# Antibody mutations against an EthD domain-containing protein

The target is an EthD domain-containing protein from Sphingomonadaceae: MIRMLFCLHRLPSLSLEEFQTYWLETHAPLVARHAPTIGLALYRQHHRLDDPVLGGLLKGRLADQPFDGVAELGWNSEADLLGSGHDPARRTANRELFEDEQRFIDLPRSPIFFARSHTIVGG

Starting antibody Fv, with heavy (HC) and light (LC) chains each numbered sequentially: VH: QVELVQSGAEVKKPGESLKISCKGSGYTFTDYPIGWVRQAPGKGLEWMGIIIPIVDIIRYSPSFQGQVTISADKSISTAYLQWSSLKASDTAMYYCATPDYSPTYFEYWGQGTLVTVSS VL: DIALTQPASVSGSPGQSITISCTGTSSDVGNLDFLSWYQQHPGKAPKLMIYDVSRRPSGVSNRFSGSKSGNTASLTISGLQAEDEADYYCSSYVYKRSSYVFGGGTKLTVL

Folding the sequences together gives this model.
Amino acid sequence: MIRMLFCLHRLPSLSLEEFQTYWLETHAPLVARHAPTIGLALYRQHHRLDDPVLGGLLKGRLADQPFDGVAELGWNSEADLLGSGHDPARRTANRELFEDEQRFIDLPRSPIFFARSHTIVGG
Amino acid sequence: QVELVQSGAEVKKPGESLKISCKGSGYTFTDYPIGWVRQAPGKGLEWMGIIIPIVDIIRYSPSFQGQVTISADKSISTAYLQWSSLKASDTAMYYCATPDYSPTYFEYWGQGTLVTVSS
Amino acid sequence: DIALTQPASVSGSPGQSITISCTGTSSDVGNLDFLSWYQQHPGKAPKLMIYDVSRRPSGVSNRFSGSKSGNTASLTISGLQAEDEADYYCSSYVYKRSSYVFGGGTKLTVL
């Protein structure tokens, strides 16, 4: 499975709670609706926990500001990810997802990359 | 092909309980939020609440919080609106509605369920 | 308190253009970025005419257009026809609370 990890910073105008609410309750349904059209097989949202006790465990490692969350997307194959050559429905779906991301994500500060996962423990 | 079919009209007395239904077809039920909208006779539309099955979240309008219960049965693609004790002021048309893509608007509407509560 | 204010009624003659306004009373409605318009004929369920301020669903006539300026959204109906006579509601999604608000409605009369 090919993964895509989207490491999110929220728009400056949003609190963490407002960002998490939009992401889970507004954006997630939109992703679920478009998943078949874009060949998506897995979608997970990793919401940053804002707990002082947990945050304290990380002070020795963190140099700066953590992400507000990480979106994890997965495709079963490169063919599912790429789709057919010309597909207006896929193009429309990707545009709608990108437009919605601009409503709550600080895109220039939010890195995104493809990855391969290796499960060492837990699998 | 998205279709919402609501249960039939109800005539009730104050203090009785009621559960009305909204059955979805032509789509994957769990992918779609279901909203409930009230319209009292001769009045405007009022949003009551929404259920978001994909993430198991229910949100209520402050005016209806504690007044009704919204639920769903995913196995039969059905959402519910429920009162434990009806009041005469609950007399209204009740619509269920769902978006097409984004949960920020309602594209598909049920036919409505008329609830009449009188002594 | 979150509210959308509409005029109680508007009227126009066939072939004319009319505009219905919808004004937000709180910053919590997000500058009306998620503003929708619904048409309702008597005894019928509402029909979505405009979403996201200015987008039309498939099957809605291009005589219907939406815009906004500041905290006021507008629905414009050009080439007014008898069948446009209905009640029109604006609605806003309040994304900070995953909730919705409806305006009070506007009765359009075609003279």

All structures here are predicted, and all binding changes reflect a computed interface score rather than a measurement.

## Trial 1

Problem: HC Y32 hydrogen-bonds to target R33, HC P33 rests on target P29, and LC Y95 touches target L14 and Y22. What do HC Y32E, HC P33Y and LC Y95F do together?

Solution: Computed binding goes down sharply. No reliable complex is predicted, so contacts cannot single out a cause. The starting design stays.

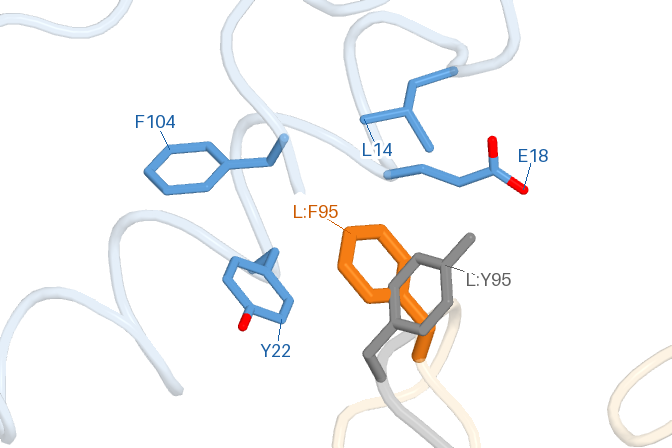
LC Y95F near target L14 and Y22, with the old side chain gray, the new one orange and target residues blue. Here and below, any dashes link polar atoms that lie close in one sampled model; the description keeps to bonds found in a majority of the models.

## Trial 2

Problem: HC Y101 lies against target R33 and H34, while LC K96 forms a salt bridge with target E18. How do HC Y101D and LC K96L fare?

Solution: The pair is far inferior by the score, with no dependable placement. Leucine cannot keep the salt bridge, and aspartate may be repelled by nearby target E96.

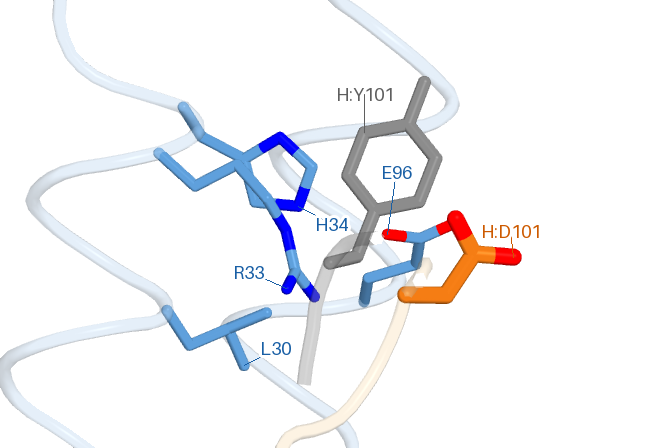
HC Y101D with target R33, H34 and E96.

## Trial 3

Problem: HC I54 touches target P29. What follows from HC I54F?

Solution: It comes out far behind in the prediction, and docking becomes uncertain. Both side chains are hydrophobic, so the ring's size or shape probably suits this spot poorly.

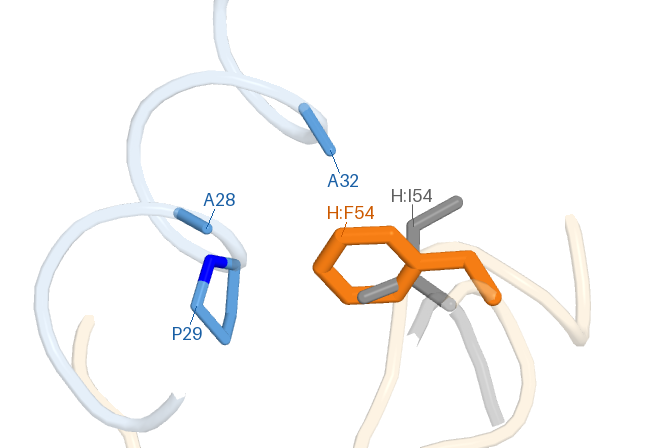
HC I54F beside target A28, P29 and A32.

## Trial 4

Problem: HC P103 sits against target T26 and P29, and LC S98 hydrogen-bonds to target E25. What about HC P103N with LC S98E?

Solution: Computed binding falls steeply, leaving no trustworthy structure. The new glutamate may repel target E25, and losing proline may loosen the third HC loop.

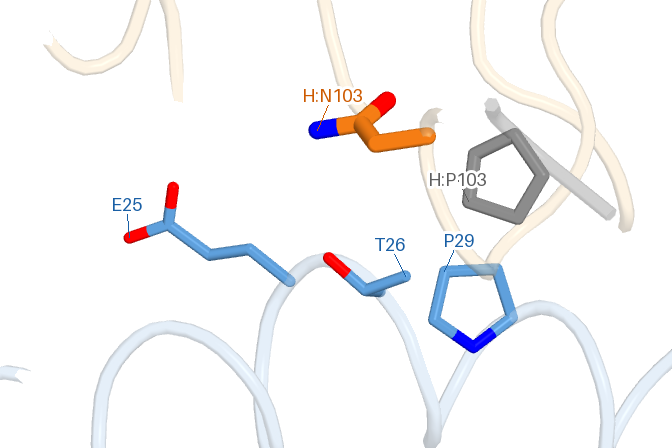
HC P103N, overlaid on the earlier pose, near target T26 and P29.

## Trial 5

Problem: HC D100 holds target R33 through a salt bridge and a backbone hydrogen bond, and LC S98 bonds to target E25. Where do HC D100W and LC S98V lead?

Solution: By the score, the variant is far inferior, and its position is unresolved. Tryptophan lacks the charge and valine the hydroxyl, so either loss could contribute.

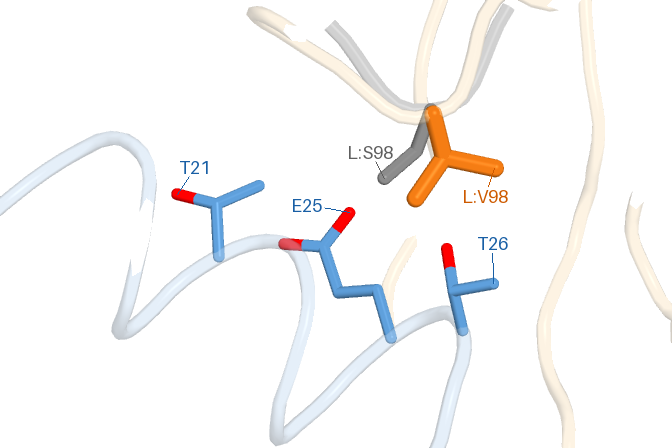
LC S98V with target T21, E25 and T26.

## Trial 6

Problem: HC Y101 contacts target R33 and H34, and LC Y95 contacts target L14 and Y22. What happens with HC Y101K and LC Y95R?

Solution: Computed binding goes up greatly, making this the best design so far. HC K101 lies against target E96. LC R95 keeps the tyrosine's neighbors and hydrogen-bonds to the backbone of target R103. Elsewhere, HC D31 gains contact with target A32 and R33, while LC F34 leaves target Y22. This trial alone cannot divide the credit.

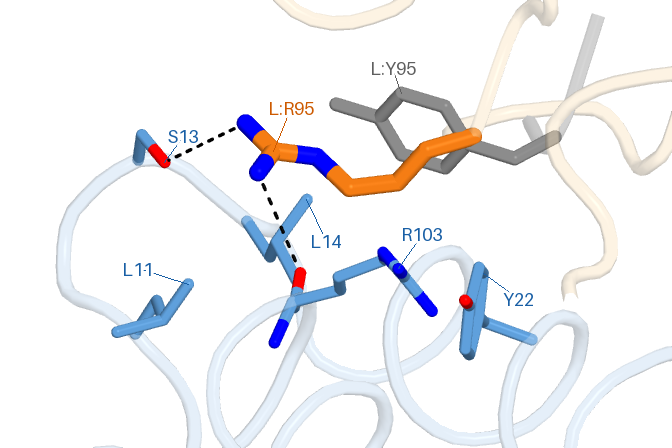
LC Y95R among target L14, Y22 and R103.

## Trial 7

Problem: LC R95 now touches target L14, Y22 and the R103 backbone. How does the reversal, LC R95Y, compare?

Solution: It comes out ahead in the prediction and is kept. Tyrosine retains those contacts and adds packing against target E18, which LC K96 loses. Its ring probably fits this patch better. Only HC Y101K now differs from the start, so that mutation accounts for the overall gain, perhaps because lysine suits the acidic target E96.

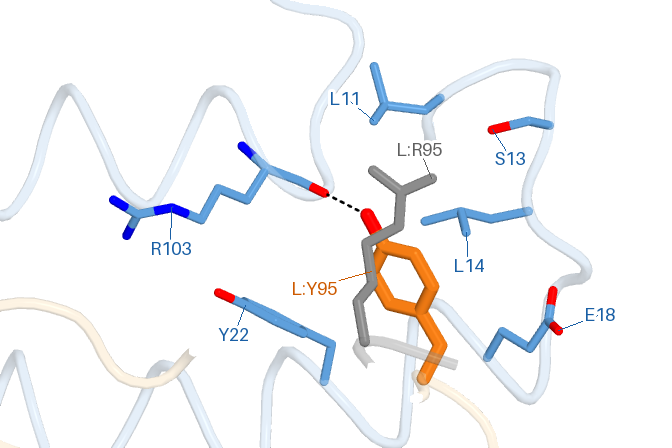
LC R95Y with target L14, E18, Y22 and R103.

## Trial 8

Problem: HC Y32 leans on target R33, while LC Y95 meets target L14, E18, Y22 and R103. What is the effect of HC Y32F with LC Y95W?

Solution: Computed binding drops a long way. Both rings keep their packing partners, but LC W95 lacks the bond to the target R103 backbone, and HC D31 loses target R33. These losses may outweigh the gains, which include a salt bridge from HC K101 to target E96.

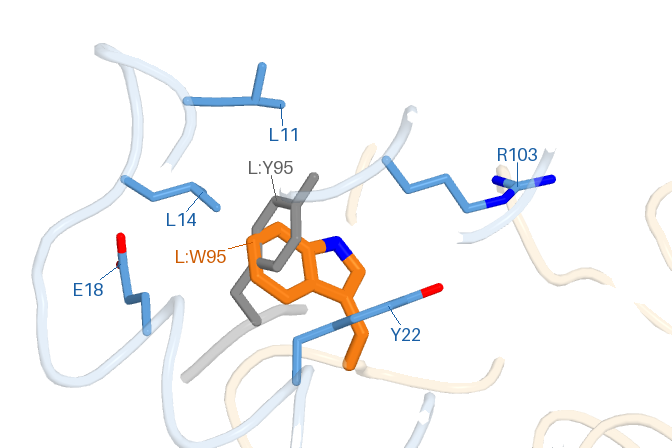
LC Y95W beside target L14, E18, Y22 and R103.

## Trial 9

Problem: HC I57 covers target L24 and E25, HC D100 pairs with target R33, and LC Y95 occupies the patch around target Y22. How do HC I57T, HC D100Y and LC Y95M perform?

Solution: They come out far behind in the prediction, without a credible complex. Reduced hydrophobic surface, a missing charge and a missing hydroxyl are all plausible causes.

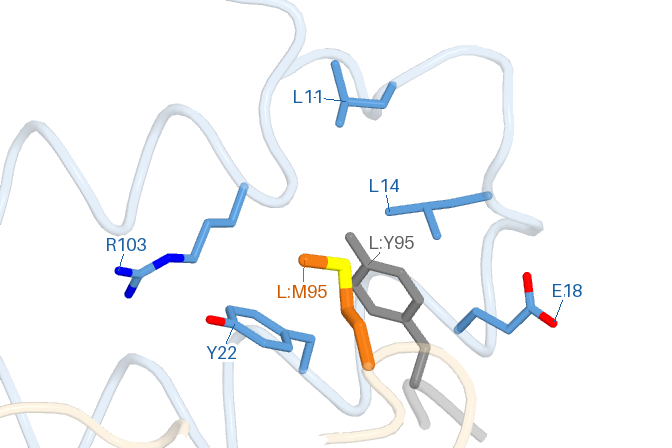
LC Y95M near target L14, Y22 and R103.

## Trial 10

Problem: HC D31 touches target A32 and R33, HC K101 meets target E96, and HC P103 now contacts target T26 and D100. What comes of HC D31V, K101Y and P103D?

Solution: The trio is far inferior by the score and cannot be placed reliably. Undoing the favorable lysine probably contributes, and HC D103 may repel target D100.

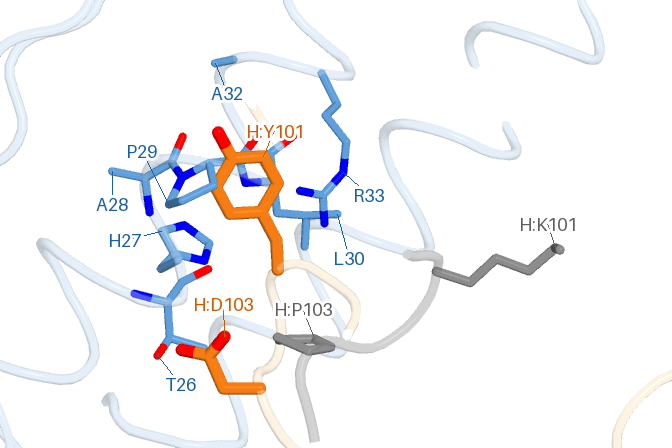
HC P103D and K101Y, overlaid on the earlier pose, with target T26, P29 and R33.

## Trial 11

Problem: HC P33 rests on target P29. What does HC P33Y do alone?

Solution: Computed binding goes down heavily, and no convincing arrangement emerges. Tyrosine may crowd the target helix or reshape its own loop, which could also help explain trial 1.

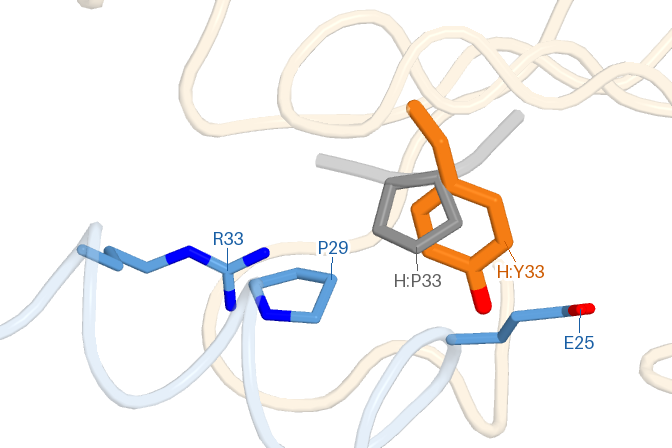
HC P33Y facing target E25, P29 and R33.

## Trial 12

Problem: HC D31 contacts target A32 and R33, LC N31 has no consistent partner, and LC R97 grazes target T21. How do HC D31V, LC N31R and LC R97N compare?

Solution: The variant is superior by the score and becomes the best design so far. HC V31 keeps the same packing and the backbone hydrogen bond with target R33, while both LC positions remain peripheral. The contacts do not explain the gain.

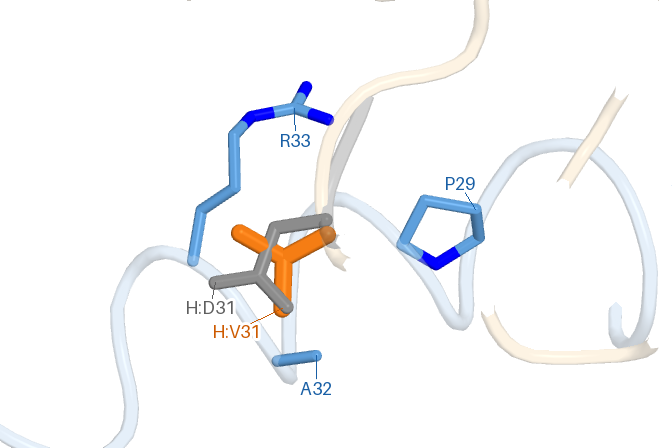
HC D31V beside target P29, A32 and R33.

## Trial 13

Problem: Target E25 takes a salt bridge from HC R59 and a hydrogen bond from LC S98. What results from HC R59S with LC S98N?

Solution: The prediction puts this pair far behind, with its docking in doubt. Serine cannot replace arginine's reach or charge, and asparagine may fit poorly where the smaller serine sat.

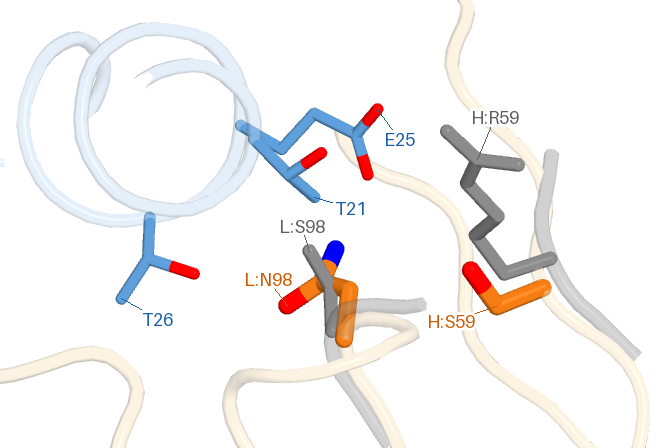
LC S98N and HC R59S, overlaid on the earlier pose, around target E25.

## Trial 14

Problem: LC R55 forms a salt bridge with target E99, and LC Y95 touches target L14, E18, Y22 and R103. What do LC R55M and Y95N bring?

Solution: A large fall in computed binding follows. LC M55 makes no lasting contact, and LC N95 reaches only target Y22. Either loss may be responsible.

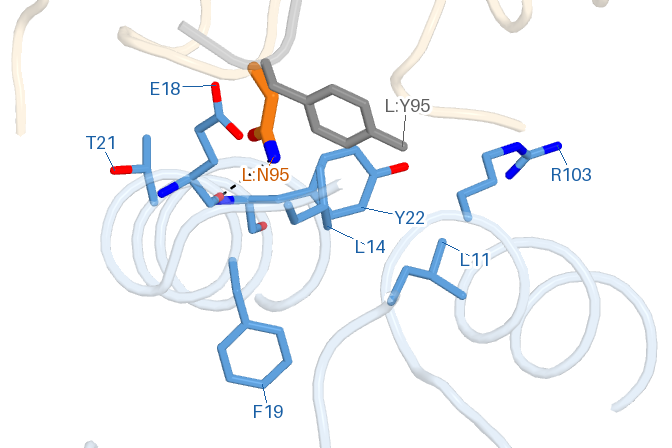
LC Y95N with target L14, E18, Y22 and R103.

## What the predictions favor

The best design overall comes from trial 12 and is far superior to the start by the score. It carries HC D31V, HC Y101K, LC N31R and LC R97N.

Final sequence: VH: QVELVQSGAEVKKPGESLKISCKGSGYTFTVYPIGWVRQAPGKGLEWMGIIIPIVDIIRYSPSFQGQVTISADKSISTAYLQWSSLKASDTAMYYCATPDKSPTYFEYWGQGTLVTVSS VL: DIALTQPASVSGSPGQSITISCTGTSSDVGRLDFLSWYQQHPGKAPKLMIYDVSRRPSGVSNRFSGSKSGNTASLTISGLQAEDEADYYCSSYVYKNSSYVFGGGTKLTVL

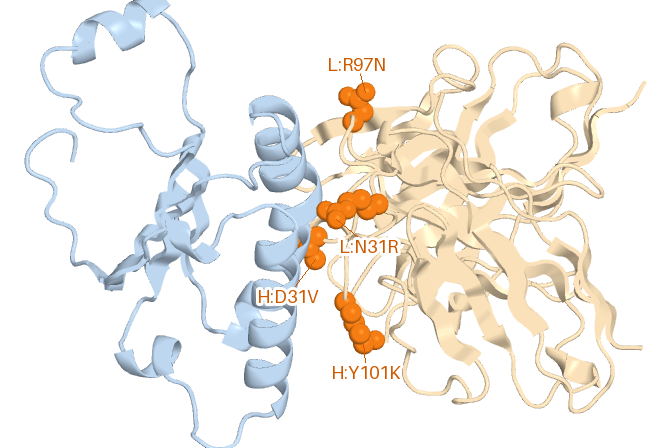
The final complex, with the target pale blue, the binder pale orange and side chains that differ from the start as orange spheres.

The predictions favor a binder that complements the target's charges. The clearest preference is lysine over tyrosine at HC 101, beside target E96. The modelled interface also pairs HC R59 with target E25, LC R55 with target E99, HC D100 with target R33, and LC D52 with target R103.

At LC 95 they favor tyrosine, which combines packing around target Y22 with a hydrogen bond to the target R103 backbone. The hydroxyl-bearing LC Y93 and S98 bond to target T26 and E25, respectively. Around target P29, the compact nonpolar HC P33 and I54 are preferred to the aromatic rings tried there.

The predictions also argue against removing salt bridges, replacing HC P103 or placing acidic side chains beside the target's own, though that evidence comes only from combined mutations.